Shaping a nanobody for a bacterial nuclease

A polar, lysine-rich surface is comfortable in water, so a binder must make up for the hydrogen bonds it displaces there. That is the problem posed by this bacterial nuclease, whose sequence may represent a single domain. The site spans loops and stretches of helix and strand.

Target sequence: MKKIVLTLLSLLILGTSAAQAETVVFNPNSKIYHKLSCHSAQICKVCIKIDKQEAIKRGGRPCKKCGG

Starting nanobody: QVQLQESGGGLVQAGGSLRLSCAASGNTSSILWEGWYRQAPGKERELVASIHRSGGASYADSVKGRFTISRDNAKNTVYLQMNSLKPEDTAVYYCAADLARDGGYPDDDDDEFGYWGQGTQVTVSS

Residues are numbered sequentially along each chain, not by an antibody scheme. All structures and binding effects here are computed, and none is measured. Each variant is built on and compared with the baseline, the best design so far. The first baseline is the starting nanobody, which has no reliably predicted position on the target.

Problem: What does S54G/Y59L/F113E do, changing CDR2 and CDR3 together?

Solution: It underperforms in silico, and the start remains the baseline. Two aromatic rings are removed, and a glycine and a negative charge are added. Neither design docks convincingly, so contacts cannot explain the difference.

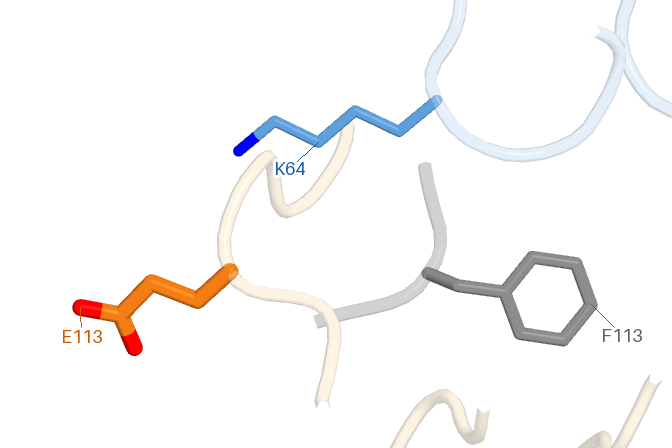
F113E near target Lys64, with the old binder laid onto the new pose, the old side chain gray, the new one orange and target residues blue. These views use one predicted model apiece and draw its polar contacts as dashes; the description keeps to bonds found in a majority of the models.

Problem: How does S50G in CDR2 fare alongside D111G/E112N in CDR3?

Solution: The variant is expected to be a weaker binder and is dropped. Losing two acids may reduce attraction to a basic surface, but the placement is still too uncertain to tell.

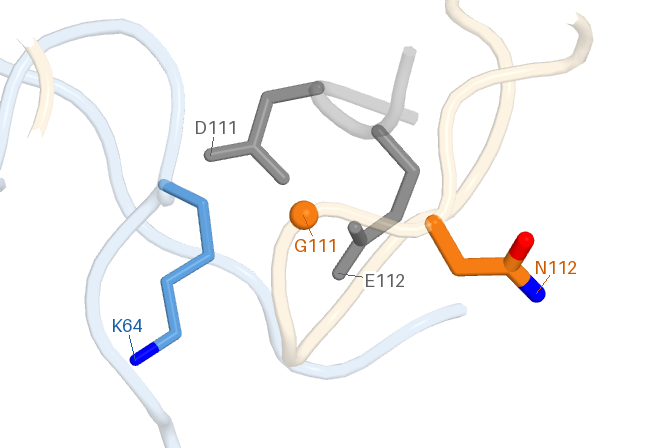
D111G/E112N near target Lys64, with the old binder laid onto the new pose.

Problem: What about S58Y/F113W, which enlarges one side chain in CDR2 and one in CDR3?

Solution: It outperforms the start by a wide margin in silico and becomes the baseline. A well-defined complex appears. Binder Tyr58 hydrogen-bonds to the backbone of target Ser37 and His39 and rests against Ser37, Cys38 and Cys66. Binder Trp113 hydrogen-bonds to the target's Lys64 backbone and lies against Lys65. Each new side chain pairs a broad ring with a hydrogen-bonding group, which plausibly suits exposed backbone, though their separate shares are unknown.

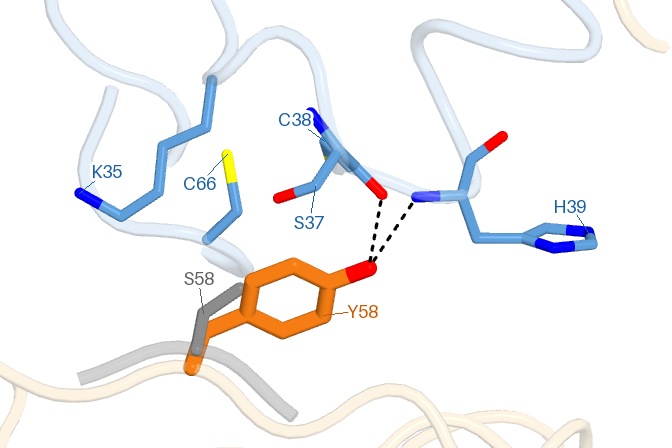
S58Y beside target Ser37, Cys38, His39 and Cys66.

Problem: How does CDR3 respond to D98T/D109V/W113N?

Solution: A much weaker binder is expected, so the baseline stands. There, binder Asp98 forms a salt bridge with target Lys65, and Asp109 hydrogen-bonds to target Asn27, Ser30 and His34. Threonine has no charge, valine's side chain cannot hydrogen-bond, and asparagine lacks the ring of Trp113. Any of these losses could explain why the variant no longer docks reliably.

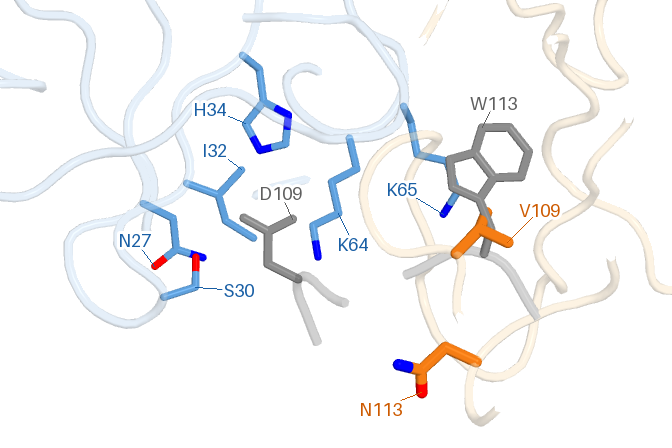
W113N/D109V near target Asn27, Ser30, His34, Lys64 and Lys65, with the variant laid onto the earlier pose.

Problem: What follows from S50P/Y58G/Y59Q, all in CDR2?

Solution: The variant underperforms badly in silico and is discarded. Binder Ser50 hydrogen-bonds to the target's Lys65 backbone in the baseline, and proline has no hydroxyl to do so. Glycine removes the whole Tyr58 side chain, while Tyr59 only grazes target Lys35. The placement becomes uncertain, probably owing more to the first two substitutions.

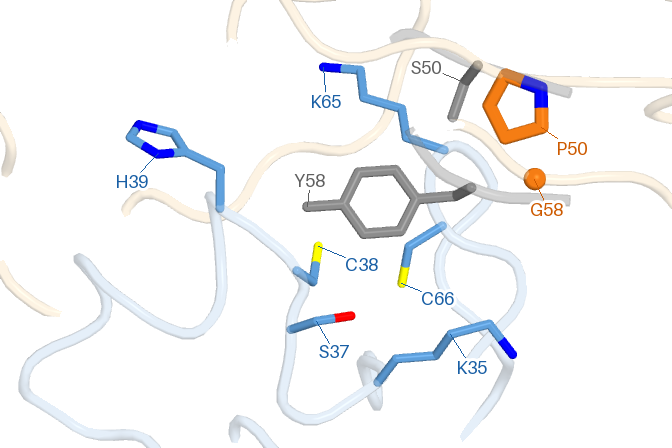
Y58G/S50P near target Ser37, Cys38, His39, Lys65 and Cys66.

Problem: And H52D/Y59G, also in CDR2?

Solution: This one is expected to be a weaker binder and is not kept. Binder Asp52 lies against target His39, as His52 does. Gly59 gives up the faint touch on target Lys35, and binder Trp33 gains contact with target Cys38. These small shifts do not clearly explain the decline.

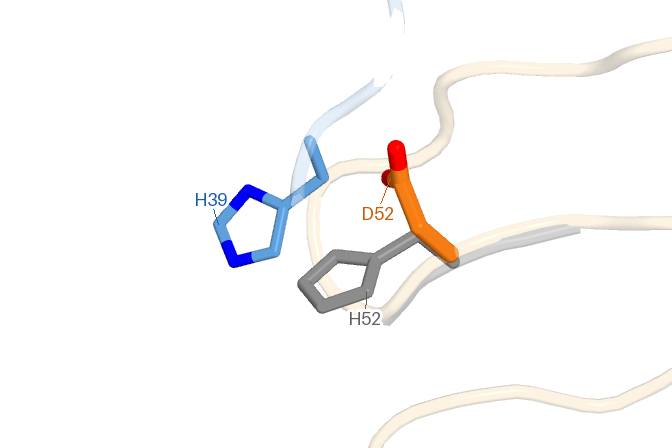
H52D beside target His39.

Problem: What is the effect of Y59L in CDR2 with D98P/D111G in CDR3?

Solution: In silico it underperforms heavily, leaving the baseline unchanged. Binder Asp111 ordinarily forms a salt bridge with target Arg61, hydrogen-bonds to the Lys64 backbone and sits against Ile32 and Lys64. Glycine offers no side chain for this, and Pro98 cannot pair with target Lys65. The missing charges, or an altered loop shape, may be why no dependable complex emerges.

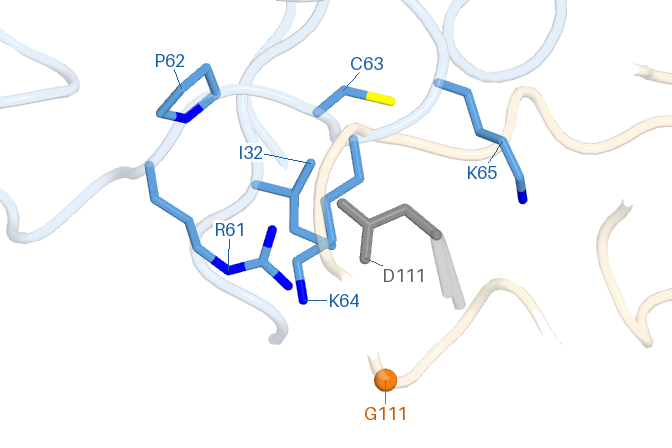
D111G near target Ile32, Arg61 and Lys64, with the variant laid onto the earlier pose.

Problem: What comes of Y105D/E112D in CDR3?

Solution: The variant is expected to be a stronger binder, and both substitutions enter the baseline. Binder position 105 has no lasting target contact with either side chain. Asp112, shorter than glutamate, stops lying against target Lys64 but keeps the salt bridge to it and a backbone hydrogen bond to Lys65. Meanwhile, binder Asp107 gains hydrogen bonds with target Asn27 and the Lys45 backbone, and settles against Lys45. The benefit may come from a better-seated loop or its extra negative charge.

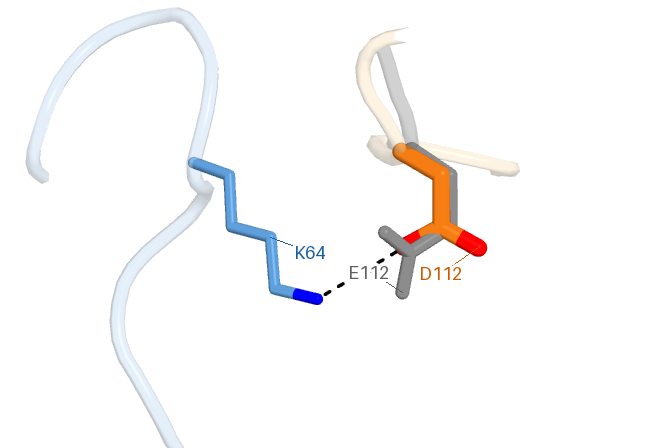
E112D beside target Lys64.

Problem: How does Y59Q/D109N, spanning CDR2 and CDR3, compare?

Solution: It underperforms in silico and is set aside. Binder Gln59 brushes target Lys35 just as tyrosine does. Asn109 keeps the hydrogen bond to target Asn27 but loses those to Ser30 and His34. Binder Asp107 also loses its bond to the target's Val46 backbone, although Asp111 gains one to Lys65. An amide replaces one accepting oxygen with a donor, so this polar cluster seems to prefer a carboxylate.

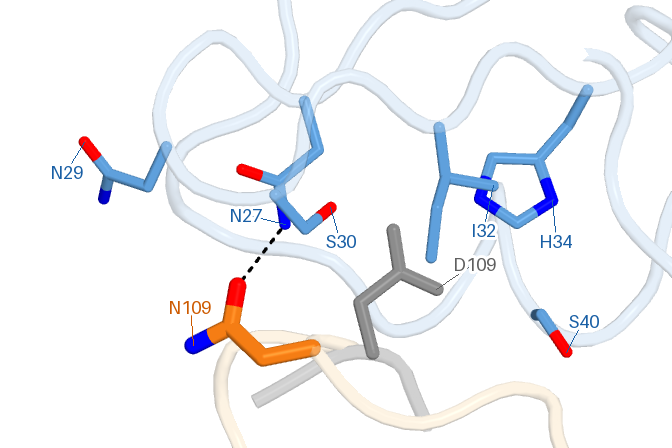
D109N among target Asn27, Ser30, Ile32 and His34.

Problem: What happens with Y58F in CDR2 and D112E/W113P in CDR3?

Solution: The variant is expected to be a far weaker binder, and the baseline holds. Phenylalanine keeps the ring of binder Tyr58 but lacks the hydroxyl for bonding to the target backbone. Proline removes the Trp113 indole and constrains the loop. Reliable docking is lost. Glu112 is the least likely cause, since an earlier baseline docks well with it.

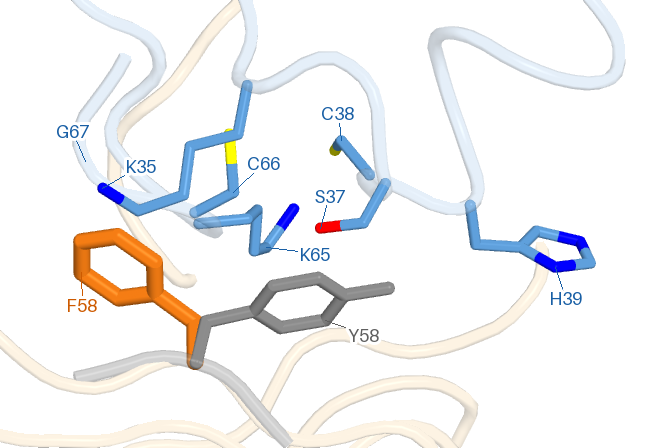
Y58F near target Ser37, Cys38, His39 and Cys66, with the variant laid onto the earlier pose.

Problem: What does A100R/D102P/G114P in CDR3 bring?

Solution: It outperforms the baseline in silico and replaces it, carrying all three substitutions forward. None of these positions makes persistent contact with the target, before or after. Binder Asp111 even loses contact with target Ile32, and Asp112 loses its salt bridge to Lys64. The contacts do not account for the gain, though the prolines might stiffen the long loop in a useful shape.

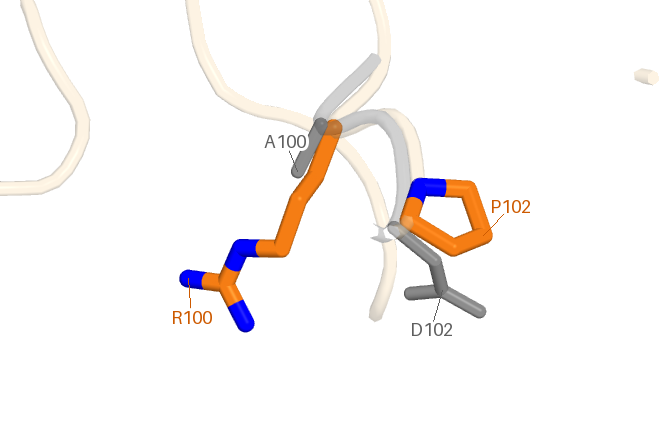
A100R/D102P, with no target residue close enough to be drawn.

Problem: How does CDR3 take the aromatic pair P106Y/D111W?

Solution: The variant underperforms by a large margin in silico and is dropped. Binder Pro106 rests on target Ile43, which tyrosine only skims. Trp111 lies against target Ile32 and Lys64 but gives up the Arg61 salt bridge and the bond to the Lys64 backbone. Binder Asp107 loses its hold on target Asn27 and Lys45, while Asp108 picks up hydrogen bonds to Asn27 and His34. Added bulk appears to be a poor trade for the original polar fit.

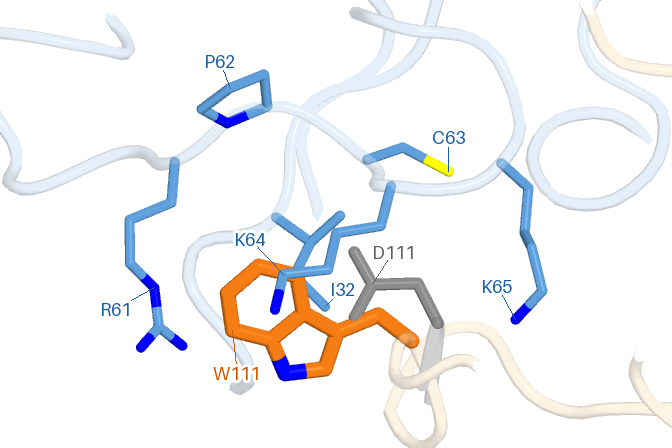
D111W near target Ile32, Arg61, Cys63 and Lys64.

Problem: What if Y59I/D112V puts branched hydrophobic side chains into CDR2 and CDR3?

Solution: A weaker binder is expected, and the baseline stays. Binder Val112 preserves the hydrogen bond to target Lys65, which uses the binder's main chain. Ile59 drops the light contact with target Lys35. Binder Leu47 leaves target Cys66, while Trp33 meets Cys38. Removing a negative charge near the target's lysines may contribute, but the contacts give no clear cause.

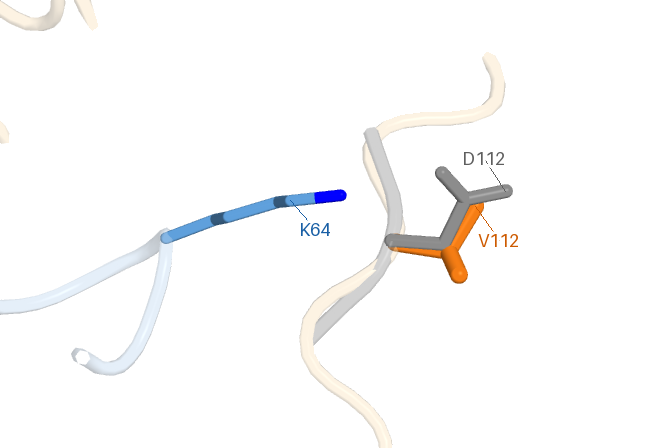
D112V beside target Lys64.

Problem: What results from H52Y in CDR2 with P106Y/D110W in CDR3?

Solution: It underperforms markedly in silico and is not adopted. Binder Tyr52 adds a hydrogen bond to target His39, and Trp110 grazes Lys65 as aspartate does. Tyr106 leaves target Ile43 for glancing contacts with Asn27, Asn29 and Val46. Binder Pro102 and Asp111 gain contact with target Ser40 and Ile32, respectively, but Arg100 comes near the like-charged Lys65. Binder Asp107 again loses target Asn27 and Lys45. Both P106Y variants share this loss, suggesting that proline positions its neighbor.

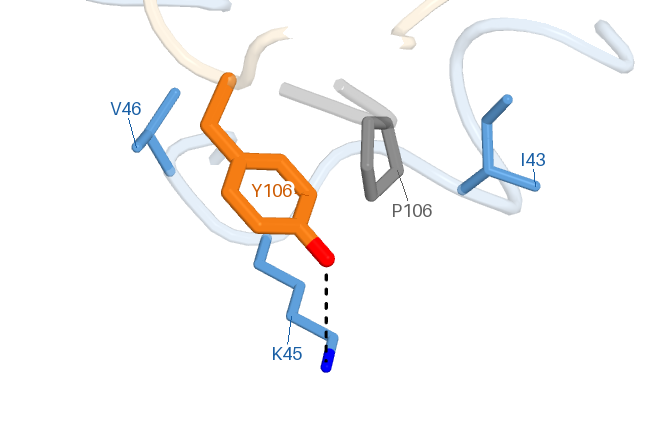
P106Y near target Ile43, Lys45 and Val46, with the old binder laid onto the new pose.

Problem: How does Y58N in CDR2 combine with D112E/W113F in CDR3?

Solution: The combination is expected to be a much weaker binder, so nothing carries forward. Binder Asn58 retains only the contact with target Cys66. Phe113 still lies against target Lys65 but lacks the indole NH for bonding to the Lys64 backbone. Glu112 forms a salt bridge with Lys64, and binder Asp110 takes up a backbone bond to Lys65. These gains apparently cannot offset the lost hydrogen bonds and ring contacts.

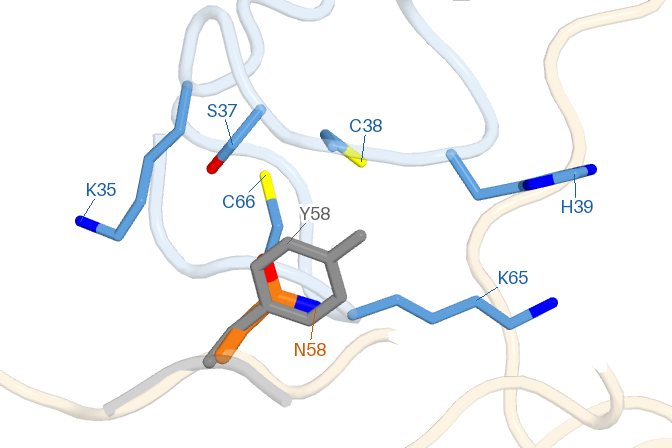
Y58N near target Ser37, Cys38, His39 and Cys66.

Problem: What about Y58I in CDR2 with D107S/D111S in CDR3?

Solution: The variant underperforms sharply in silico, and the baseline is retained. Binder Ile58 touches target Lys35, Cys38 and Cys66 but makes no hydrogen bonds. Ser107 trades bonds with target Asn27, Lys45 and Val46 for contact with Cys44. Ser111 loses the Arg61 salt bridge and bonds to Lys65 through its backbone. Binder Asp112 regains its salt bridge to target Lys64, which seems too little compensation.

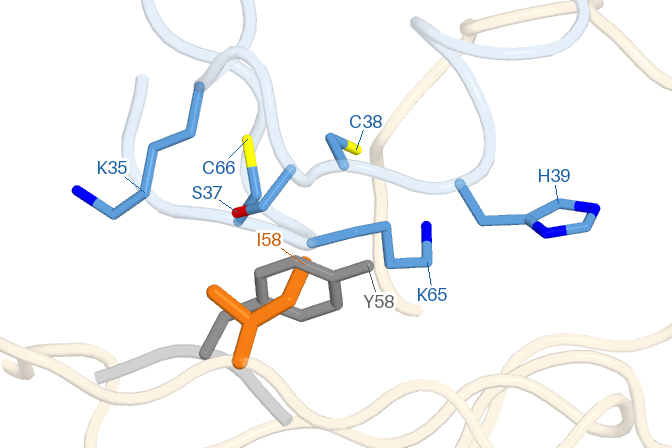
Y58I near target Lys35, Cys38, His39 and Cys66.

The best design overall carries S58Y/A100R/D102P/Y105D/E112D/F113W/G114P. It has a confidently modelled interface and is expected to be a far stronger binder than the start.

Final sequence: QVQLQESGGGLVQAGGSLRLSCAASGNTSSILWEGWYRQAPGKERELVASIHRSGGAYYADSVKGRFTISRDNAKNTVYLQMNSLKPEDTAVYYCAADLRRPGGDPDDDDDDWPYWGQGTQVTVSS

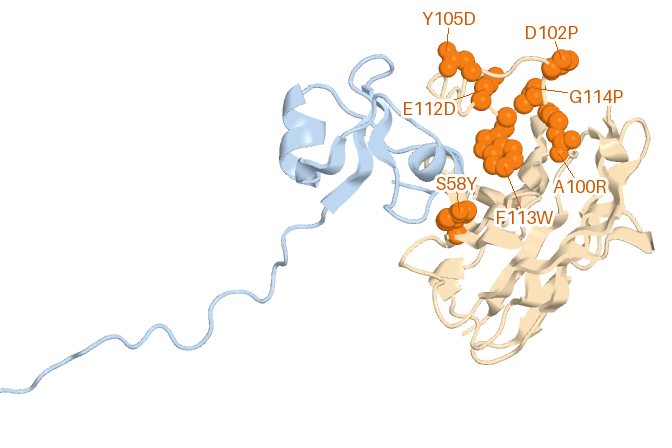
The whole final complex, with the target pale blue, the binder pale orange and side chains that differ from the start as orange spheres.

The predictions favor aromatic side chains that can also hydrogen-bond to the target's backbone: binder Tyr58 at target Ser37 and His39, and Trp113 at Lys64. They also favor well-placed aspartates, with binder Asp98 facing target Lys65, Asp111 facing Arg61, Asp109 among Asn27, Ser30 and His34, and Asp107 along Lys45 and Val46. Binder Pro106 rests on target Ile43 and may steady that stretch. In support, binder Trp33 and His52 lie against target His39, Ser50 and framework Tyr37 bond to the target backbone, and framework Leu47 covers Cys66.

Every variant changes several residues, so these preferences are inferences. On that evidence, the predictions argue against removing the rings or their hydrogen-bonding groups at binder positions 58 and 113, neutralizing the contacting aspartates, or putting bulky aromatics at 106 and 111.